Biochemist: The target is a carboxypeptidase-like regulatory domain-containing protein from Odoribacteraceae.

Target sequence: MIKILFICTFIASFTWGNKTDTLTPDSPKSIHGIVTDSVTGKPIPEVIIMVKGTEIGTVTNAEGHYKMVTLKNSALVFSKEGMKTQEIPVGEESEINIQMKKETKDTKPPKKIK

Starting minibinder: QKIDLEKIKKVLEEILKESGFEHPIRINLEMDENGNIFIPFSLRKNAKISKKEVKKLIEKMQRAVNKLKREAS

Co-folded model of the target and the binder:
Amino acid sequence: MIKILFICTFIASFTWGNKTDTLTPDSPKSIHGIVTDSVTGKPIPEVIIMVKGTEIGTVTNAEGHYKMVTLKNSALVFSKEGMKTQEIPVGEESEINIQMKKETKDTKPPKKIK
Amino acid sequence: QKIDLEKIKKVLEEILKESGFEHPIRINLEMDENGNIFIPFSLRKNAKISKKEVKKLIEKMQRAVNKLKREAS
Repeated sequence: MIKILFICTFIASFTWGNKTDTLTPDSPKSIHGIVTDSVTGKPIPEVIIMVKGTEIGTVTNAEGHYKMVTLKNSALVFSKEGMKTQEIPVGEESEINIQMKKETKDTKPPKKIK
Repeated sequence: QKIDLEKIKKVLEEILKESGFEHPIRINLEMDENGNIFIPFSLRKNAKISKKEVKKLIEKMQRAVNKLKREAS
């Protein structure tokens, strides 16, 4: 039923009376989606997603899928070496799919203009 | 289910030990009904590890999971 139960002895030490999250509209929110290459359309594994301003994150799997918990009004930072980092605000939607582009810091030899 | 989460967990623990960081992150290994494996994580408070180092560590872990999943199929 609930596999999280294996750590509930630690959860049982929850802070007493701390229910501010249930009293605010910024309740925890489950997010999922897929990250794909903007050029090839193929899923990108090993993309790091961090909740901006926090220490919480996740990573895309071999199929480019990710799943995490965050807050509404937060932002997700998608990054991978060699790809342009993107910051995506979390709104009302639970599925956030993005396309990443290669970082364009390299300049090829000057294209022969003309 | 052919994937052994305990084997994956042991491999990830070895990666953490090899990293040389003492308890840098908490990882919660999850698998859904379709066999998708996820590695949600959080930095431990007071961990002496930069976000860049965390990213490289997590990328290495995901790469290992991908390899183990491919070998199990």

Structural biologist: All structures and outcomes here are computed predictions, not laboratory measurements.

Biochemist: With Met31 to Phe, Lys56 to Asn and Lys69 to Phe, would the binder hold on more firmly?

Structural biologist: No, far less firmly, by prediction. Binder Met31 and Lys56 have no steady contacts, but Lys69, on the second helix, forms a salt bridge with target Glu63, which phenylalanine cannot. No reliable complex emerges, so the cause stays uncertain.

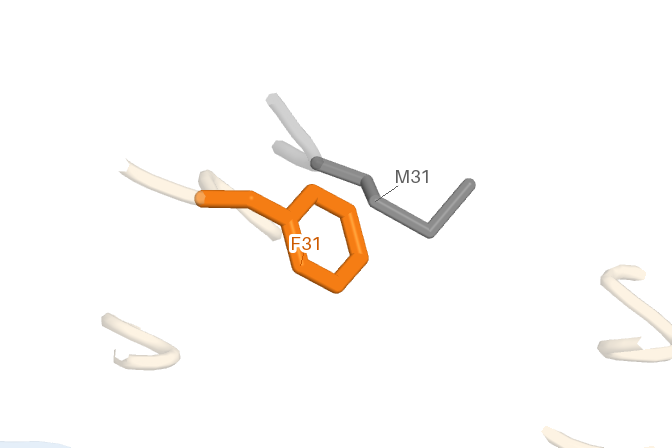
Met31 to Phe, old side chain gray and new orange, with no target residue (blue elsewhere) near enough to draw. The close-ups each come from a single predicted structure, whose polar contacts are dashed; the discussion ignores those that don't recur across predictions.

Biochemist: Would you expect Met31 to Leu, Phe38 to Trp and Lys56 to Leu to help?

Structural biologist: No, they should greatly hinder engagement. Binder Phe38, on the second strand, rests against target His65, Tyr66 and Lys67. Tryptophan may be too bulky there, though the design's placement is too uncertain to tell.

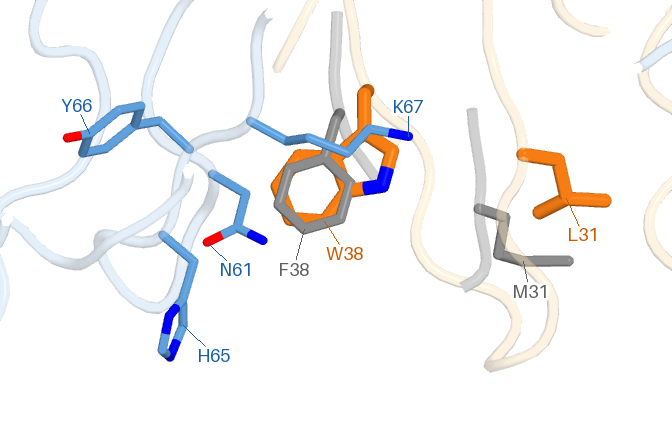
Phe38 to Trp and Met31 to Leu, with target His65, Tyr66 and Lys67.

Biochemist: What is your verdict on Glu30 to Ser, Ile58 to Asp and Gln62 to Val?

Structural biologist: Unfavourable; predicted binding plummets, with no dependable structure. Serine forfeits the first strand's salt bridge to target Lys67, and valine cannot reach as far as glutamine. Aspartate brings charge where the second helix meets target Ile48 and Val59, probably a costly mismatch.

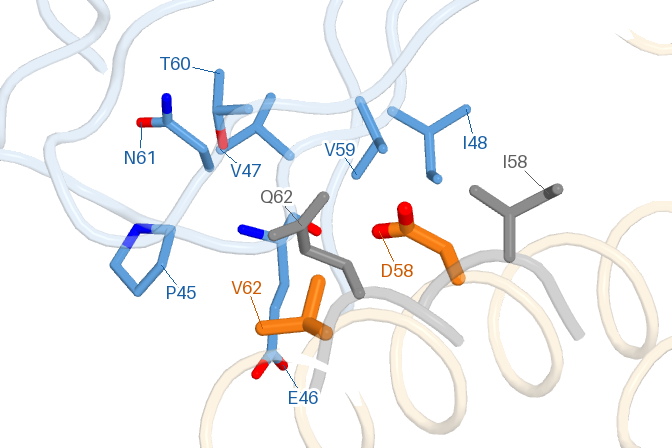
Gln62 to Val and Ile58 to Asp, with target Glu46, Ile48, Val59 and Asn61.

Biochemist: Is the design with Pro40 to Ala, Lys56 to Trp, Asn66 to Leu and Lys69 to Ile better?

Structural biologist: No, predicted far worse, and it cannot be placed reliably. Binder Asn66 touches target Ala62, beside the Glu63 salt bridge; hydrophobic replacements may suit that partly charged loop poorly.

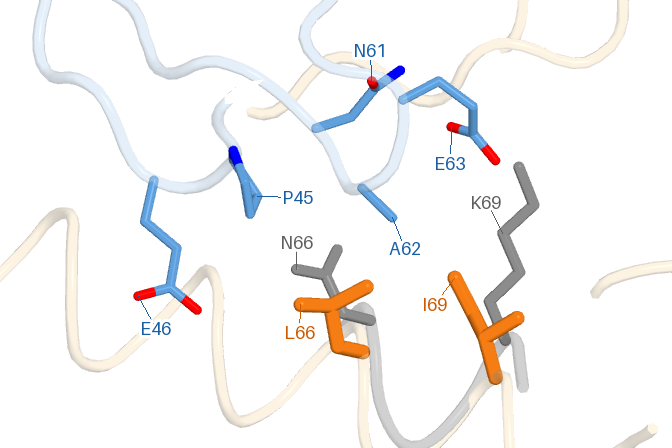
Asn66 to Leu and Lys69 to Ile, with target Ala62 and Glu63.

Biochemist: After Phe38 to Tyr, Phe41 to Met and Ile58 to Ser, how well does it bind?

Structural biologist: Much less well, by prediction, with no settled position. The second strand gives up the Phe41 ring covering target Met50, Gly57 and Thr58, and small, polar serine probably cannot replace isoleucine's packing.

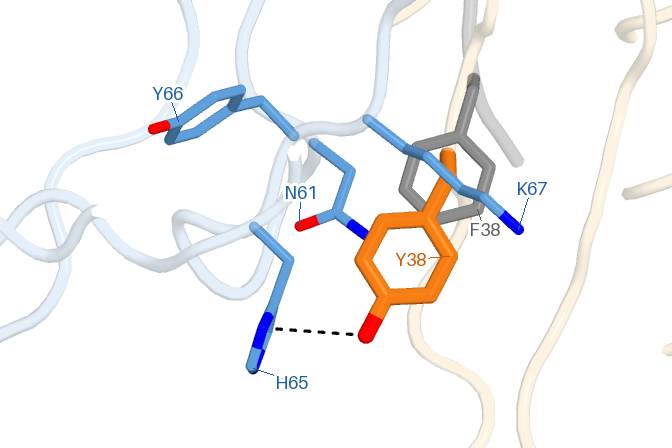
Phe38 to Tyr, with target His65, Tyr66 and Lys67.

Biochemist: Compared with the parent sequence, do Arg26 to Pro, Glu30 to Leu and Phe41 to Ala improve binding?

Structural biologist: No, predicted binding declines steeply, and the arrangement is unresolved. The binder loses an interface ring and its charged partner for target Lys67. Proline may also disrupt its first strand.

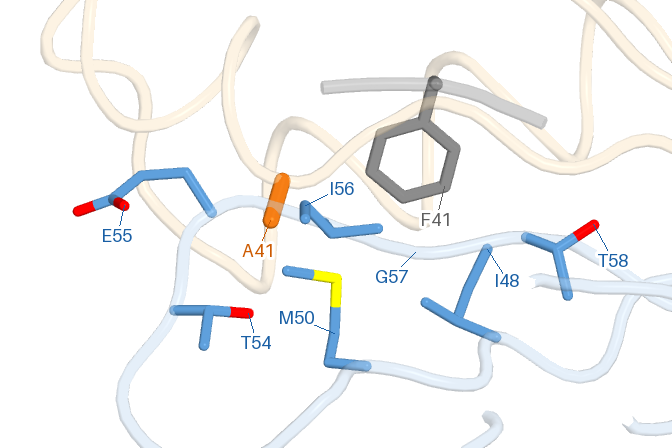
Phe41 to Ala, with target Met50, Gly57 and Thr58.

Biochemist: Would Met31 to Thr, Ile39 to Phe and Leu43 to Arg give a firmer hold?

Structural biologist: No, a far weaker predicted hold. Binder Arg43 adds a salt bridge to target Glu55, but Phe39 only grazes target Thr58, whereas isoleucine sits against Val59. The binder shifts and its Ile58 leaves target Ile48, so lost packing may outweigh the new bridge.

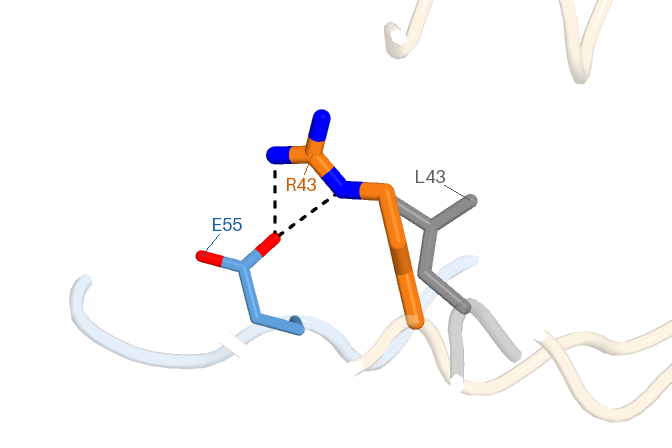
Leu43 to Arg, with target Glu55.

Biochemist: Should Glu30 to Tyr, Phe38 to His and Glu59 to Pro help engagement?

Structural biologist: No, predicted engagement seems about the same. The bridge to target Lys67 and a hydrogen bond to Ser79 disappear, while histidine still meets Tyr66 and Lys67. Proline removes a negative charge near target Glu81, perhaps compensating. The parent sequence stays.

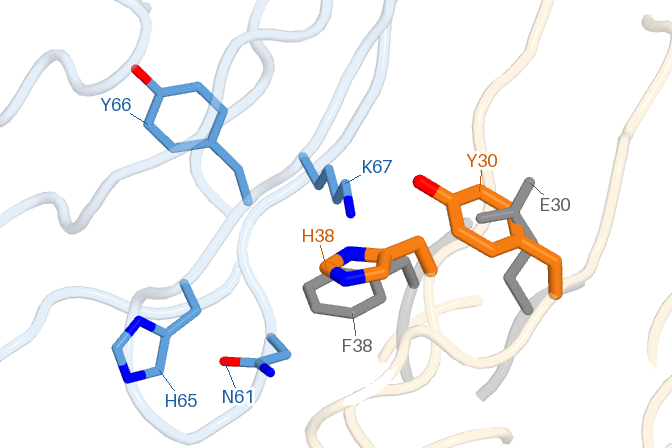
Phe38 to His and Glu30 to Tyr, with target His65, Tyr66 and Lys67.

Biochemist: How do you judge Met31 to Leu, Phe38 to Ile and Asn66 to Trp?

Structural biologist: Unfavourable; computed binding drops sharply, leaving no trustworthy complex. Isoleucine lacks a flat ring to lay against target Tyr66 and Lys67, and tryptophan might crowd target Ala62.

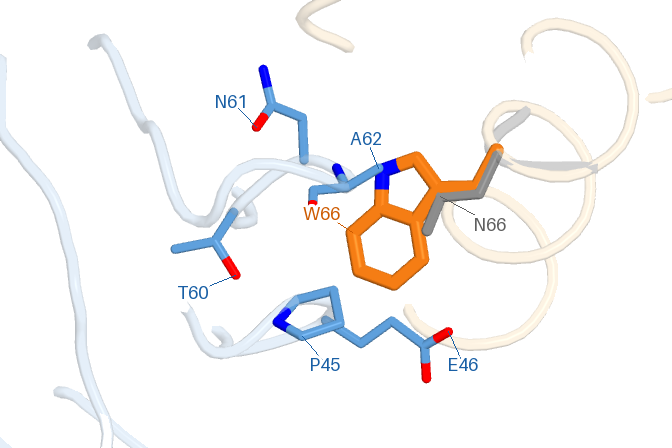
Asn66 to Trp, with target Glu46, Asn61 and Ala62.

Biochemist: Do Glu30 to Asp, Phe38 to Leu, Lys56 to Glu and Gln62 to Leu make a better binder?

Structural biologist: No, predicted far worse, with uncertain geometry. Binder position 38 again loses its ring, aspartate may fall short of target Lys67, and Leu62 offers no polar group to target Glu46 and Asn61.

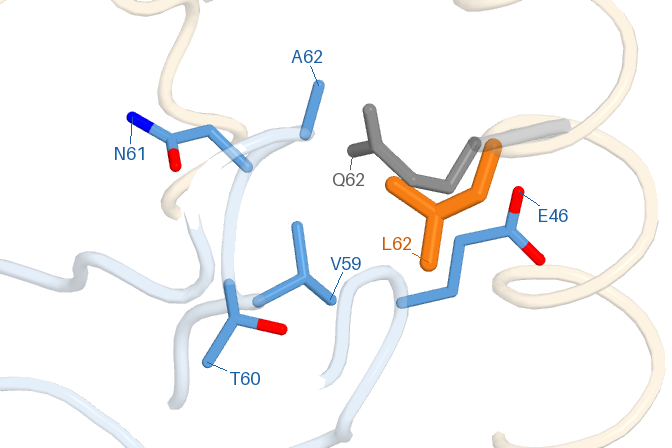
Gln62 to Leu, with target Glu46, Val59 and Asn61.

Biochemist: How does it bind after Ile37 to Val, Phe41 to Ala and Gln62 to Met?

Structural biologist: Probably far less well; the prediction finds no convincing fit. Binder Ile37 only brushes target Asn61, so uncovering target Met50 or losing the binder's Gln62 amide seems a likelier cause.

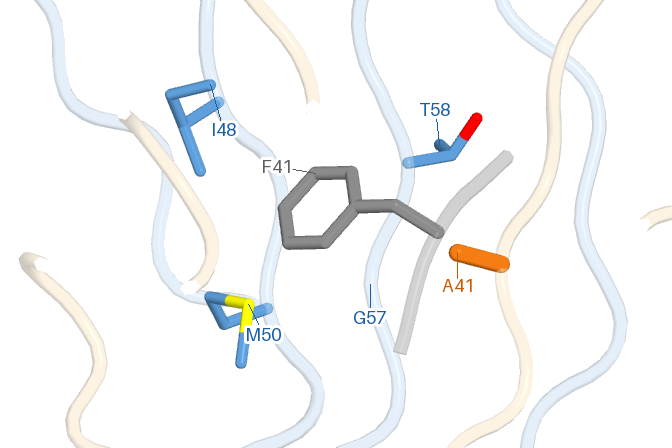
Phe41 to Ala, with target Ile48, Met50, Gly57 and Thr58.

Biochemist: Do Pro40 to Phe, Leu43 to Phe and Asn66 to Asp improve on the parent sequence?

Structural biologist: Yes, predicted binding improves, and all three carry forward. Where proline hardly touches, binder Phe40 lies against target Thr58 and Lys67. Phe43 keeps the backbone hydrogen bond to target Glu55 and adds Met50, while binder Ile39 gains a hydrogen bond to target Thr58. Together these may outweigh placing Asp66 near the target's like-charged Glu46.

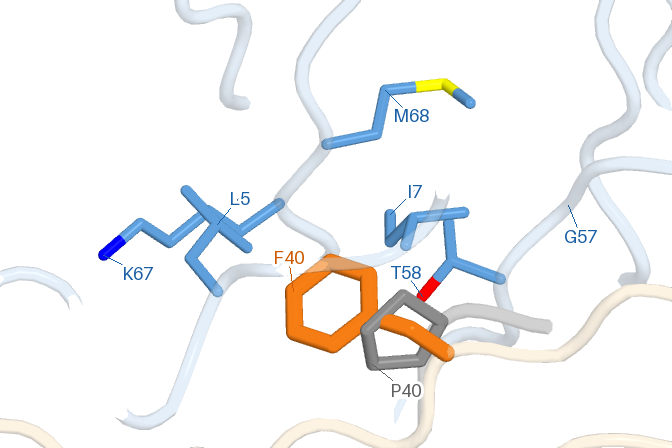
Pro40 to Phe, with target Gly57, Thr58, Lys67 and Met68.

Biochemist: Would Ile39 to Val, Phe43 to His and Gln62 to Asn tighten the hold?

Structural biologist: No, the modelled hold is far looser, with no clear placement. Shorter side chains at binder positions 39 and 62 may pull away from target Val59, and histidine is a more polar partner for target Met50.

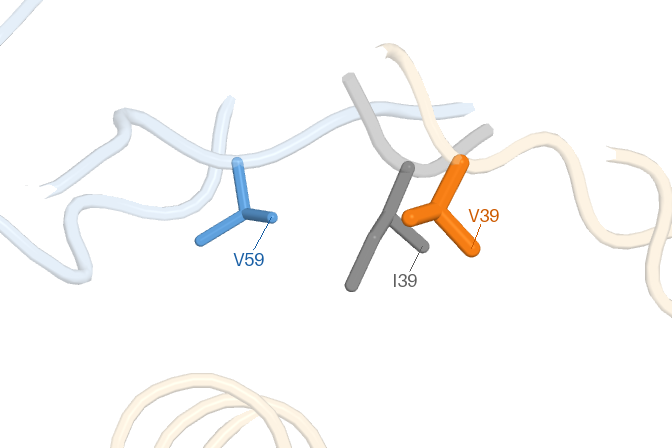
Ile39 to Val, with target Val59.

Biochemist: Would you expect help from Ile37 to Leu, Ile39 to Val, Lys51 to Glu and Glu59 to Gln?

Structural biologist: No, they should hinder engagement severely. Valine may again loosen packing against target Val59, and binder Glu51 could repel target Glu55. Without a reliable structure, both remain guesses.

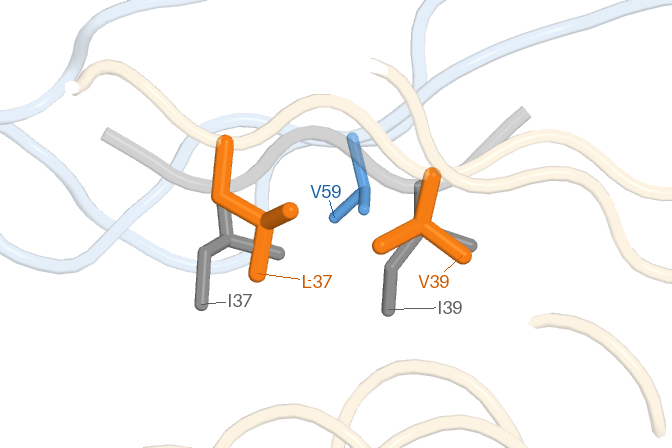
Ile39 to Val and Ile37 to Leu, with target Val59.

Biochemist: What verdict do Lys2 to His, Asn28 to Glu and Glu59 to Arg get?

Structural biologist: Favourable; predicted binding rises, making this the parent sequence. On the second helix, Glu59 sits near the target's negative Glu46. Arginine removes that mismatch and, as the binder shifts, hydrogen-bonds to the backbone of target Glu46 and Ser79. The other substitutions make little or no contact, although none is tested alone.

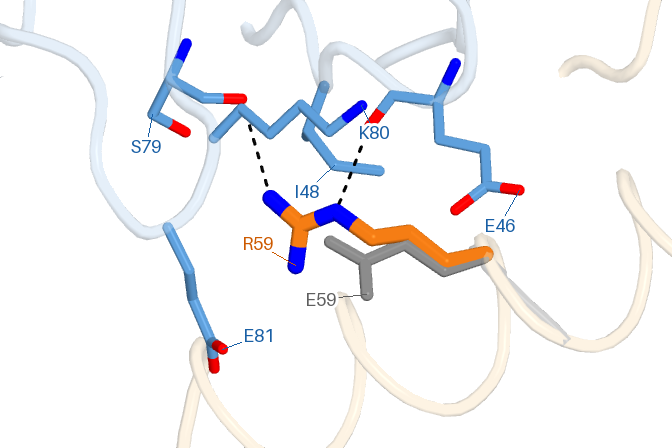
Glu59 to Arg, with target Glu46, Ile48, Ser79 and Glu81.

Biochemist: Is the design with Glu6 to Arg, Glu30 to Lys and Arg59 to Tyr better?

Structural biologist: No, predicted far worse. Tyrosine touches target Glu46 but loses arginine's hydrogen bonds. Binder Lys30 cannot pair with target Lys67, though Asp32 of the shifted binder takes over. Position 6 stays off the interface.

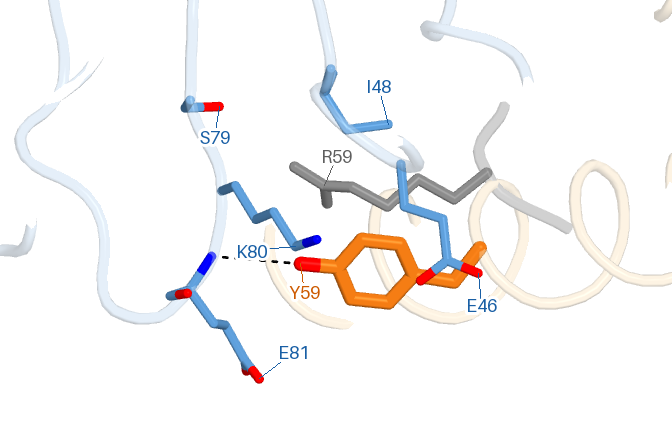
Arg59 to Tyr, with target Glu46, Ile48 and Ser79.

Biochemist: After Phe40 to Ile, Arg44 to Gln, Lys55 to Glu and Ile58 to Phe, how is binding?

Structural biologist: Predicted to be much weaker. Binder Ile40 keeps target Met68 but loses Lys67, and Phe58 merely skims target Ile48 and Val59, suggesting that shape matters there. The binder moves, and its positions 55 and 59 lose their hydrogen bonds to target Ser79.

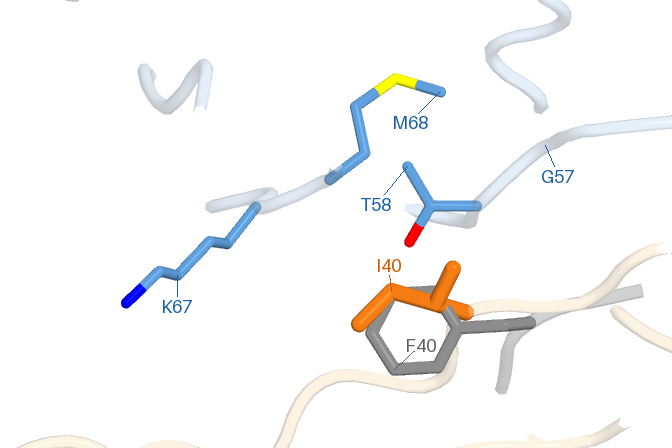
Phe40 to Ile, with target Thr58, Lys67 and Met68.

Biochemist: Against the parent sequence, do Gln1 to Ser, Ile39 to Leu, Lys51 to Arg and Ser73 to Gln improve binding?

Structural biologist: Yes, computed binding improves, and all are kept. The binder shifts, and where Lys51 makes only glancing contact, arginine hydrogen-bonds to the backbone of target Thr54 and forms a salt bridge with Glu55, plausibly contributing. Leu39 preserves contacts with target Thr58 and Val59; the binder's ends make no steady contact.

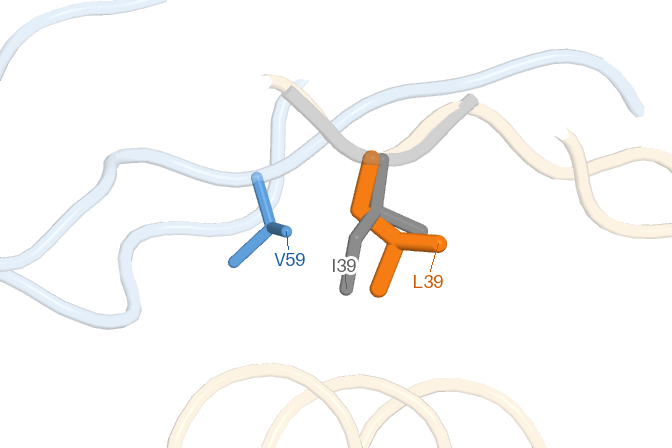
Ile39 to Leu, with target Val59.

Biochemist: Which design is best overall?

Structural biologist: That last one, predicted to bind far better than the start: SHIDLEKIKKVLEEILKESGFEHPIRIELEMDENGNIFLFFSFRKNAKISRKEVKKLIRKMQRAVDKLKREAQ

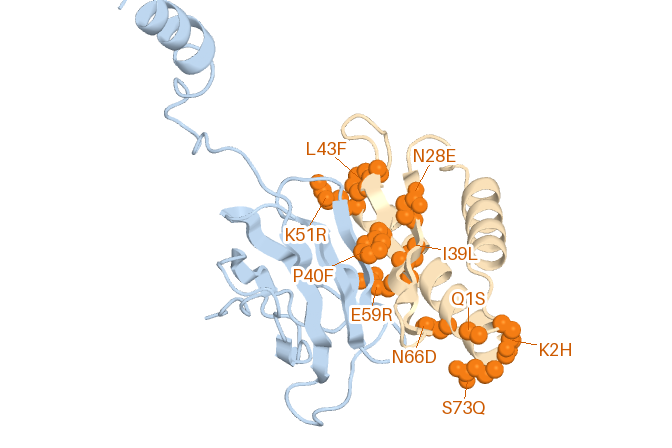
The final complex, target pale blue and binder pale orange, with substituted side chains as orange spheres.

Biochemist: What does this target want from a binder?

Structural biologist: Substitutions come in groups, so individual preferences are inferred. The predictions favour a binder strand hydrogen-bonded to target Glu55, Gly57 and Thr58, with phenylalanines at 38, 40, 41 and 43 and leucine or isoleucine at 39. On the binder's helix, they favour Ile58 against target Ile48 and Val59, Gln62 beside target Asn61, and positive side chains at 51, 55, 59 and 63 for the target's Glu55, Ser79 and Glu46. Binder Glu30 complements target Lys67 but appears dispensable.

They disfavour designs that shrink binder Phe41, put valine or phenylalanine at 39, make 58 polar or bulky, or place acids at 51 or 55. At 38, only histidine appears as a replacement without a large predicted loss.